# Antibody replacements against ribosome-binding factor A

The target is ribosome-binding factor A from a Spirochaetales bacterium.

Target sequence: MNEIRKLKVESLLRSRLASMILYQEIKDPRVTTFLTVNSVSVSNDLSYAKVYIGSFQKDSTLGVAVEALNHAVGFIHGFLGKNLPLRNVPRLSFLVDNSVQAAMDLNRIIDEANSH

Starting antibody Fv, numbered sequentially along each chain: VH: QVQLTESGPGLVAPSQSLSITCTVSGFSLTKYDVHWVRQPPGKGLEWLVVINSDDGKKYNSALKSRLSISKDNSKSQVFLKMNSLQTDDTAMYYCARGGGEMYWGQGTTLTVSS VL: DIELTQSPATLSVTPGDSVSLSCRASQSITDSLHWYQQKSHESPRLLIKYASTLLSGIPSRFSGSGSGTDFTLSINSVETEDFGMYFCQQVLGLPITFGGGTKLEIK

Folding the sequences together gives this model.
């Protein structure tokens, strides 16, 4: 089933990218080891993946780190191609994960709406 | 060649503080993380803390109130401190380089005993 | 935190026996698991990375398998040099966590 295969690819990519960051396989100093791979979303044809990046510290340089990951995407793709049991590794795009900030912003909006 | 060497006091009384130095060679502390891990006699490994290449720190949450870590990049040294030692802090203390393969020091034994 | 549970705690075997050591994760880690050997008075030595990849220089009698939550280290025909402790480590993220270990000892 395409849905099961998509989820397996997403999980494998998330885990290996997290390990690459933790073990400093990406040699750009803007890619710190405290970054997190929060989720991976793979396209239905398995050709493309969005990778959502966070940090377990509040880090005003998260945007700079994501730019560095996108700059290194050719290396990352090549590394994954050599080290994963996938015929074709999806093209990667790295994005700041805004889900925590979006939840915090919504709570503030709700609080302001309730405070008359 | 990557090497890490721990040095510490060996024997410490309860309630005192531990200070251990990890001296590294074959890599730069500006490029690689260093972890501390301990192992009580006959027991498993417990991760304590990491200091990353840009001085970020992450502590084992159960021990955070008693631990601190720092480093001197120019001397290639990482320093671990632990306060309020108890007998169950008796263990072998290792430092290890992060990266694709962790490289472990030989360890240094700490005994906490009155 | 990702908890790793190793079993059995102790295996007592005769050289020549084949054995399997188990590591179970509290949540799926896909294949992000490393295996270490630790002999008496030595620091840990990496044997297998990413569940099944044997490091260069490690004897072929060692193998690893598993994905998700259940992982196995196998030793085909144990030799006297294999006795010691074996630990699993998850390599997905911080905090780094280890299994409690399996002691492989001579019967």
């Amino acid at each position: 089933m395409n849905e099961i295969r998509k989820l397996k690819v997403e999980s494998l990519l998330r885990s290996r990218l997290a390990s690459m960051i933790l073990y400093q396989e990406i040699k750009d100093p803007r890619v710190t080891t405290f970054l997190t791979v929060n989720s991976v979303s793979v396209s239905n044809d398995l050709s493309y993946a969005k990778v959502y990046i966070g940090s377990f510290q509040k880090d005003s340089t998260l945007g700079v780190a994501v730019e560095a990951l996108n700059h290194a995407v050719g290396f990352i793709h090549g590394f994954l191609g050599k080290n994963l049991p996938l015929r074709n590794v999806p093209r990667l795009s790295f994005l700041v994960d805004n889900s925590v900030q979006a939840a915090m912003d919504l709570n503030r909006i709700i609080d302001e709406a309730n405070s008359h | 060649q990557v090497q890490l060497t721990e040095s510490g006091p060996g024997l410490v009384a309860p309630s005192q503080s531990l200070s251990i130095t990890c001296t590294v060679s074959g890599f730069s502390l500006t490029k690689y993380d260093v972890h501390w891990v301990r192992q009580p006699p006959g027991k498993g490994l417990e991760w304590l803390v990491v200091i990353n290449s840009d001085d970020g720190k992450k502590y084992n949450s159960a021990l955070k109130s008693r631990l601190s870590i720092s480093k001197d990049n120019s001397k290639s040294q990482v320093f671990l401190k632990m306060n309020s030692l108890q007998t169950d802090d008796t263990a072998m203390y290792y430092c290890a380089r992060g990266g694709g393969e962790m490289y472990w020091g030989q360890g240094t034994t700490l005994t906490v005993s009155s | 935190d990702i908890e790793l549970t190793q079993s059995p705690a102790t295996l007592s075997v005769t050289p020549g026996d084949s054995v399997s050591l188990s590591c179970r994760a509290s949540q799926s880690i896909t294949d992000s698991l490393h295996w270490y050997q630790q002999k008496s008075h030595e620091s840990p030595r990496l044997l297998i990375k990413y569940a099944s990849t044997l490091l260069s220089g490690i004897p072929s009698r060692f193998s690893g398998s598993g994905s998700g939550t259940d992982f196995t280290l196998s030793i085909n025909s144990v030799e006297t040099e294999d006795f010691g402790m074996y630990f699993c480590q998850q390599v997905l993220g911080l905090p780094i966590t280890f299994g409690g270990g399996t002691k492989l000892e001579i019967k």

All structures here are computer models, and every effect on binding is predicted from them rather than measured.

## 1. Light S32V

Light Ser32, in CDR-L1, only grazes Ser15 and Ser19 on a target helix. With valine here, is the antibody a better binder, a worse one, or equivalent?

Equivalent, by prediction, so the starting design remains the reference, our best so far. Valine rests against both serines, and light Tyr50 gains a hydrogen bond to target Ser19. The closer fit may simply offset the loss of a hydroxyl beside polar neighbours.

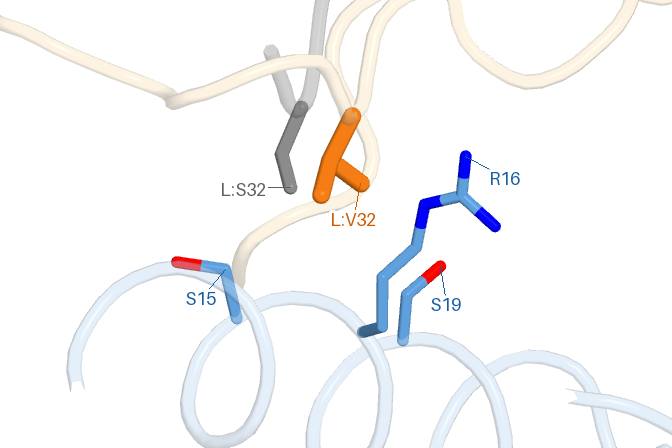
Light S32V beside target Ser15, Arg16 and Ser19, with the old side chain gray, the new one orange and the target's residues blue. These views use one predicted model apiece and draw its polar contacts as dashes; the description keeps to bonds found in a majority of the models.

## 2. Heavy G98S + light D31N

Heavy Gly98, in CDR-H3, brushes target Gln24, while light Asp31, in CDR-L1, forms a salt bridge with target Arg16. Would you expect these replacements to loosen the antibody's hold?

Yes, the predicted hold loosens greatly, and both are dropped. The model finds no reliable binding position, leaving no contacts to inspect. Neutral asparagine cannot form a salt bridge, which is a plausible cause, although the serine could contribute.

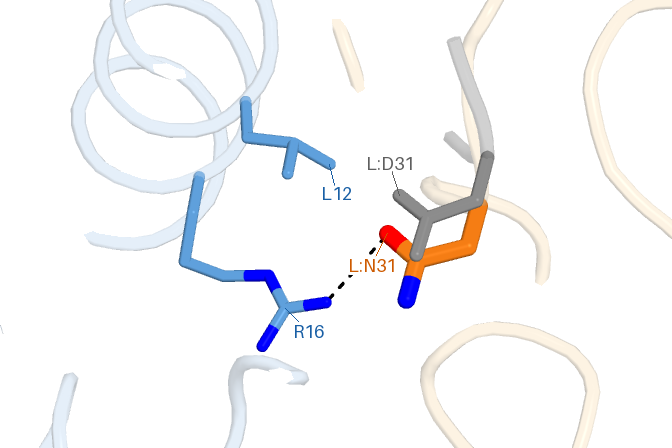
Light D31N with target Leu12 and Arg16.

## 3. Light Y50Q

Light Tyr50, in CDR-L2, lies against target Arg16 and Ser19. Does glutamine here improve, impair or maintain binding?

It likely impairs binding severely, and the reference stands. The antibody has no dependable placement in the model. An aromatic ring offers a broad, rigid face to an arginine side chain, and flexible glutamine is probably a poor substitute.

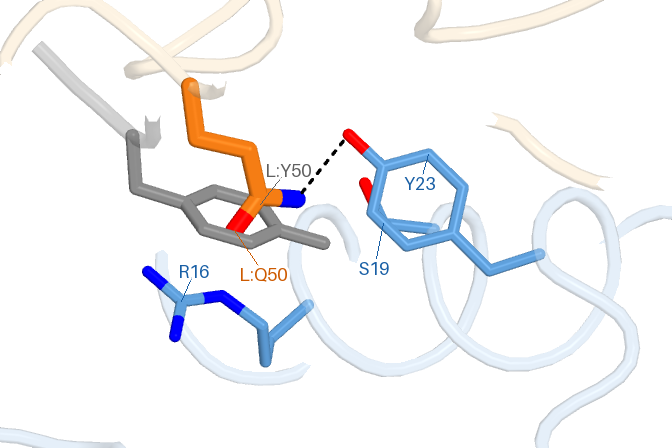
Light Y50Q with target Arg16, Ser19 and Tyr23.

## 4. Heavy K31D + G99R

Heavy Lys31, in CDR-H1, hydrogen-bonds through its backbone to target Gln24. Heavy Gly99, in CDR-H3, skims target Tyr23 and Gln24. Does this pair give better affinity than the reference has?

No, predicted affinity is far poorer, and neither replacement is kept. The binding position is too uncertain to read. Arginine would bring bulk and positive charge near target Lys27, which may be unfavourable, but the charge reversal at heavy 31 cannot be excluded here.

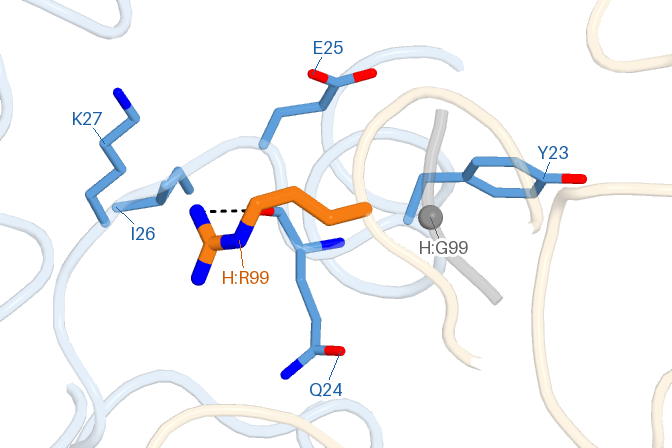
Heavy G99R with the target stretch from Tyr23 to Lys27.

## 5. Heavy G98T

Heavy Gly98 has no side chain and only a faint contact with target Gln24. How would you rate threonine here: better, worse or equivalent?

A better binder in the prediction, so heavy G98T enters the reference. Threonine nestles against target Tyr23 and hydrogen-bonds to Gln24, where the helix gives way to a loop. Its methyl and hydroxyl groups seem well matched to a ring beside an amide. Since this position accepts a small side chain, suspicion in trial 2 shifts toward light D31N, though serine alone is untested.

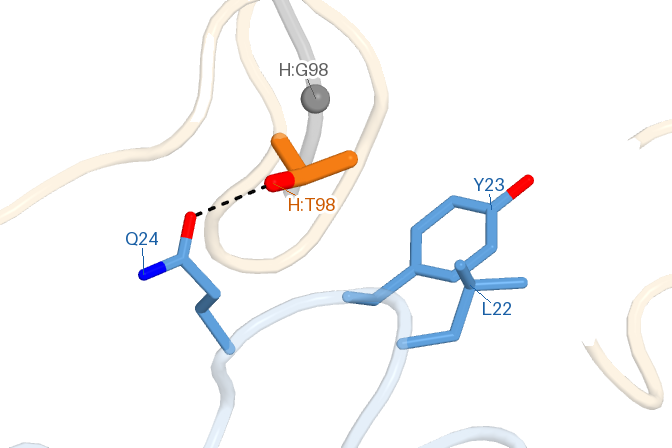
Heavy G98T with target Leu22, Tyr23 and Gln24.

## 6. Heavy G100K + light Y50E

Heavy Gly100, in CDR-H3, shares a backbone-to-backbone hydrogen bond with target Tyr23. Light Tyr50 covers target Arg16 and Ser19. Should we expect a looser hold with lysine and glutamate in their places?

Yes, a much looser one is computed, and the reference is unchanged. Glutamate forms a salt bridge with Arg16 but leaves Ser19. Lysine merely grazes target Tyr23 and Glu25, and the backbone bonds from heavy 99 and 100 to Tyr23 disappear. The new charge pair apparently cannot repay the losses, whichever replacement costs more.

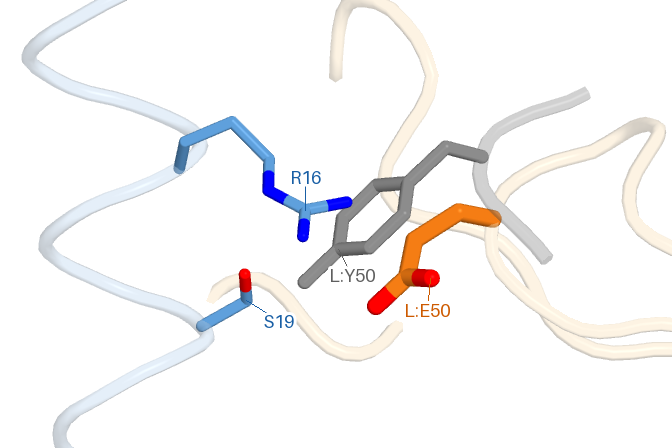
Light Y50E with target Arg16 and Ser19.

## 7. Light Y50G

Glycine removes the whole side chain that light Tyr50 lays against target Arg16 and Ser19. What is your estimate: is binding improved, impaired or maintained?

Likely impaired, so tyrosine stays. Glycine makes no consistent contact with the target, supporting the idea that the ring supplies useful surface. The setback is smaller than with glutamine, however, and the contacts do not explain why.

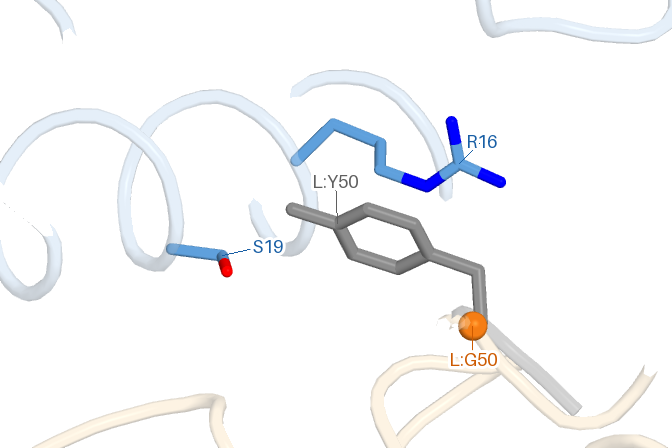
Light Y50G with target Arg16 and Ser19.

## 8. Heavy D33R + light L92M

Heavy Asp33, in CDR-H1, sits against target Gln24 and Thr33, hydrogen-bonding to Thr33 and, through its backbone, to Gln24. Light Leu92, in CDR-L3, rests on target Ser15. Do arginine and methionine raise affinity above the reference's?

No, modelled affinity is poorer, and both are discarded. Arginine reaches the backbone of target Ile21, Leu22 and Val31 but loses the hydrogen bond to Thr33, which heavy Asn52 now engages. Methionine touches the helix only lightly. Heavy Val50 leaves target Phe34, and heavy Thr98 loses its bond to Gln24. The longer side chains may be making new contacts at the expense of the existing fit.

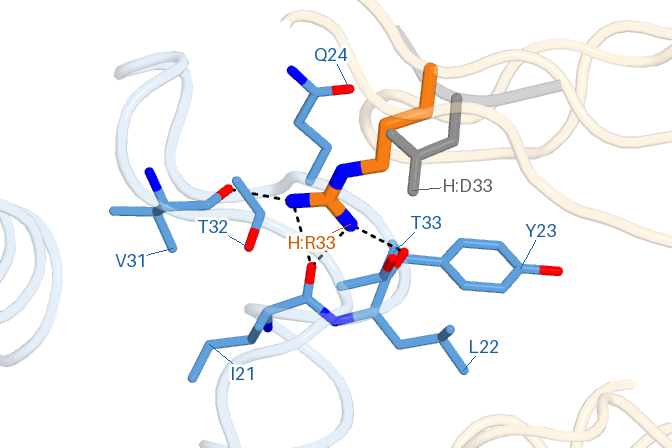
Heavy D33R with target Ile21 to Gln24 and Val31 to Thr33.

## 9. Heavy K31H + G100V

Both old residues hydrogen-bond through their backbones, heavy Lys31 to target Gln24 and heavy Gly100 to target Tyr23. Do histidine and valine make a better, worse or equivalent binder?

The prediction is about equivalent, and the reference is retained. Histidine preserves the bond to Gln24, while valine gives up the bond to Tyr23 and just skims that residue and target Glu25. Glycine therefore seems dispensable at heavy 100, hinting that the lost tyrosine, or lysine in particular, causes the drop in trial 6.

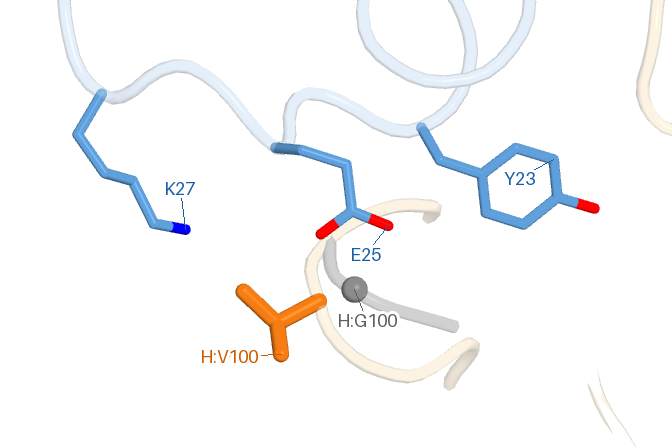
Heavy G100V with target Tyr23, Glu25 and Lys27.

## 10. Light G93Q + I96L

Light Gly93 and Ile96, both in CDR-L3, make only glancing contact with target Leu22. Would you expect glutamine and leucine to weaken the hold?

No, the predicted hold tightens, and both join the reference. Glutamine still only brushes Leu22, and leucine brushes Leu22 and Tyr23, so direct contacts do not account for the gain. Replacing glycine might steady the loop, or leucine might fit better, but neither is tested alone.

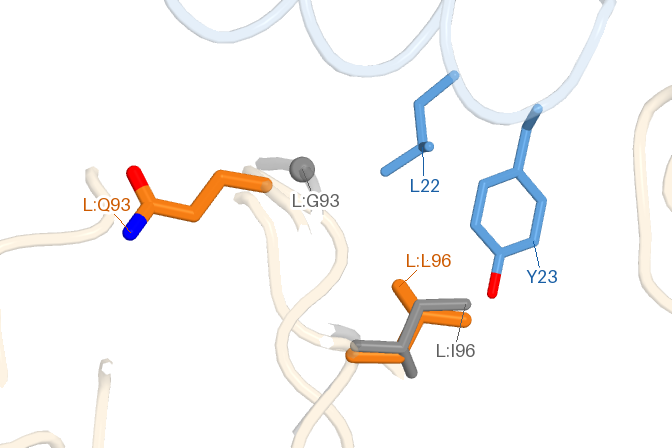
Light I96L and G93Q near target Leu22 and Tyr23, with the old binder laid onto the new pose.

## 11. Heavy D33N + K58M

Heavy Asp33 contacts and hydrogen-bonds to target Gln24 and Thr33, while heavy Lys58, in CDR-H2, leans on target Phe34. Will asparagine and methionine improve, impair or maintain binding?

They likely impair it, and neither is carried forward. Asparagine adds a hydrogen bond to Gln24 but lets go of Thr33, which again bonds to heavy Asn52. Methionine contacts target Phe34 and Phe56, seemingly suitable company for a nonpolar side chain. As in trial 8, losing aspartate's bond to Thr33 accompanies the decline, suggesting that it matters, although both trials include another replacement.

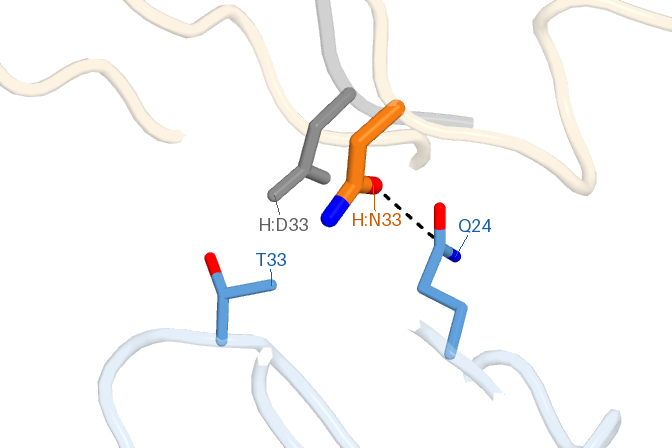
Heavy D33N with target Gln24 and Thr33.

## 12. Light D31S + L92Y

Light Asp31 pairs its charge with target Arg16, and light Leu92 lies against target Ser15. Is affinity better with serine and tyrosine than in the reference?

No, it is predicted to be far poorer, so the reference holds. Serine offers Arg16 a hydrogen bond in place of the salt bridge. Tyrosine stays against Ser15 and bonds to target Arg14. Contacts appear with target Glu25, Pro29 and Asn83, while heavy Gly100 and light Gln89 lose their bonds to target Tyr23. The antibody seems to have shifted, perhaps through the missing charge, the bulkier ring, or both.

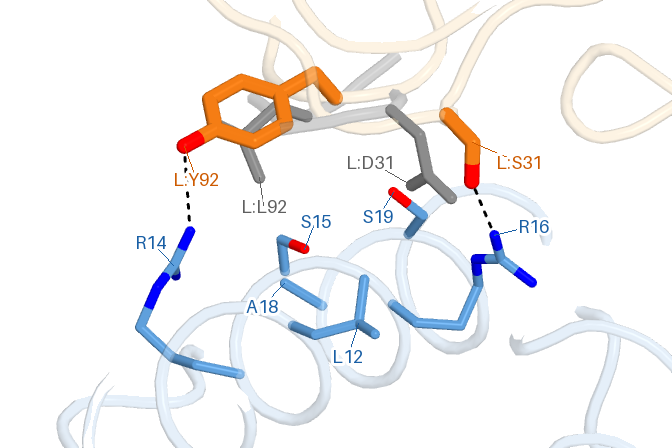
Light L92Y and D31S with target Arg14, Ser15, Arg16 and their neighbours.

## 13. Light Y50Q

The reference now carries heavy G98T and light G93Q + I96L, and light Tyr50 still lies against target Arg16 and Ser19. In this setting, does glutamine give a better, worse or equivalent binder?

A far worse binder, says the prediction, and tyrosine remains. Glutamine contacts Arg16 and hydrogen-bonds to Ser19, and light Leu94 gains contact with target Phe34. But light Ser32 loses its bond to Ser19, and heavy Met102 and light His34 part from target Tyr23. The ring may thus help seat the surrounding residues too.

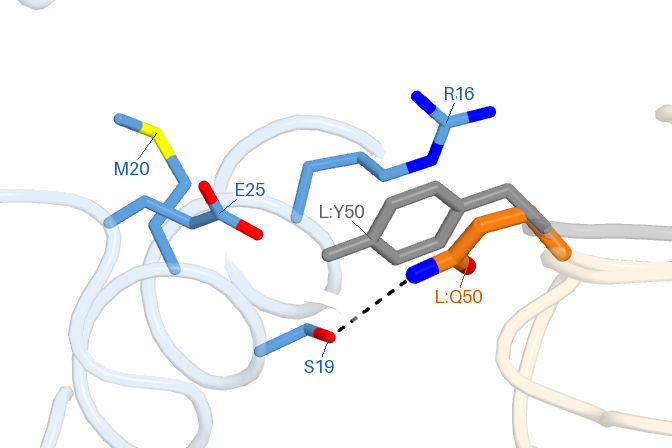
Light Y50Q with target Arg16, Ser19, Met20 and Glu25.

## 14. Heavy G99D + light T30N

Heavy Gly99 has a backbone hydrogen bond with target Tyr23. Light Thr30, in CDR-L1, touches and hydrogen-bonds to target Ser15. Would you expect aspartate and asparagine to loosen the hold?

No, it tightens in the model, and both enter the reference. Aspartate trades the backbone bond for a salt bridge with target Lys27. Asparagine keeps the bond to Ser15, bonds to the side chain and backbone of target Ser11, and rests against target Leu12. Light Leu94 gains contact with target Phe34, while light His34 leaves Tyr23. An acid suits the lysine and an amide suits the serines, so either replacement could supply the gain.

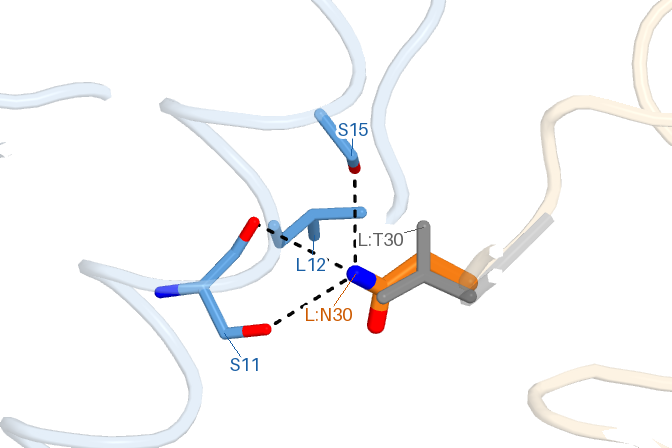
Light T30N with target Ser11, Leu12 and Ser15.

## 15. Heavy K31D + E101I

Heavy Lys31 bonds to target Gln24 through its backbone, and heavy Glu101, in CDR-H3, only skims target Tyr23. Do you estimate that these replacements improve, impair or maintain binding?

They likely maintain it, and the reference stays. Aspartate keeps the backbone bond and isoleucine remains peripheral, though light Leu94 loses contact with target Phe34. Neither side chain appears to contribute much. Tolerance of K31D here points toward G99R as the problem in trial 4, albeit in a different background.

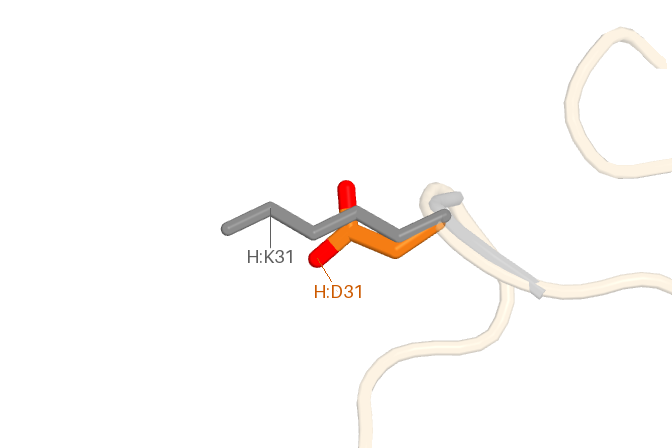
Heavy K31D, with no target residue close enough to be drawn.

## What this target wants from a binder

The best design overall comes from trial 14 and carries heavy G98T + G99D and light T30N + G93Q + I96L. It is predicted to bind far better than the starting antibody, with a confidently modelled interface.

Final sequences: VH: QVQLTESGPGLVAPSQSLSITCTVSGFSLTKYDVHWVRQPPGKGLEWLVVINSDDGKKYNSALKSRLSISKDNSKSQVFLKMNSLQTDDTAMYYCARTDGEMYWGQGTTLTVSS VL: DIELTQSPATLSVTPGDSVSLSCRASQSINDSLHWYQQKSHESPRLLIKYASTLLSGIPSRFSGSGSGTDFTLSINSVETEDFGMYFCQQVLQLPLTFGGGTKLEIK

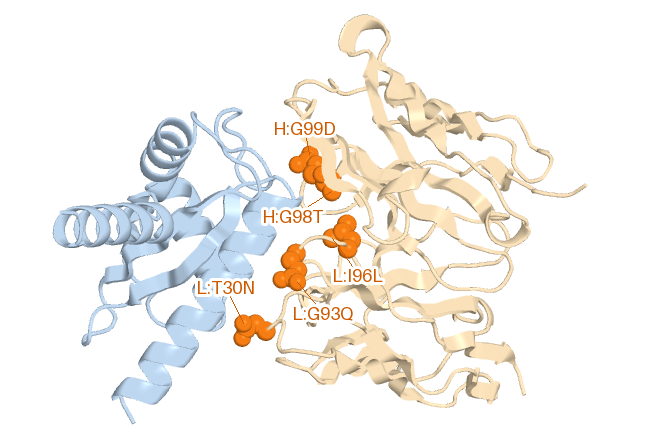
The whole final complex, with the target pale blue, the binder pale orange and the side chains that differ from the start as orange spheres.

Along the target helix, the predictions favor an aromatic ring at light 50 against Arg16 and Ser19, an acid at light 31 for Arg16, and an amide at light 30 for Ser11 and Ser15. Target Tyr23 is a hub, held by heavy Thr98, Gly100 and Met102 and light Gln89 and Val91.

At the target loops, they favor small, polar threonine at heavy 98 for Gln24, and aspartates at heavy 33 and 99 for Thr33 and Lys27. Nonpolar light Leu94 covers target Leu22 and Phe34, with heavy Val50, Asn52 and Lys58 also surrounding Phe34. Light Gln93 and Leu96 are favored together for unclear reasons, while heavy 31 and 101 appear tolerant.

The predictions argue against removing light Tyr50, neutralizing light Asp31 or heavy Asp33, placing long positive side chains at heavy 33, 99 or 100, and swapping light Leu92 for a larger residue. Among these positions, only heavy 98 and light 50 have their preferences established by single replacements; the rest are inferred from pairs or from modelled contacts.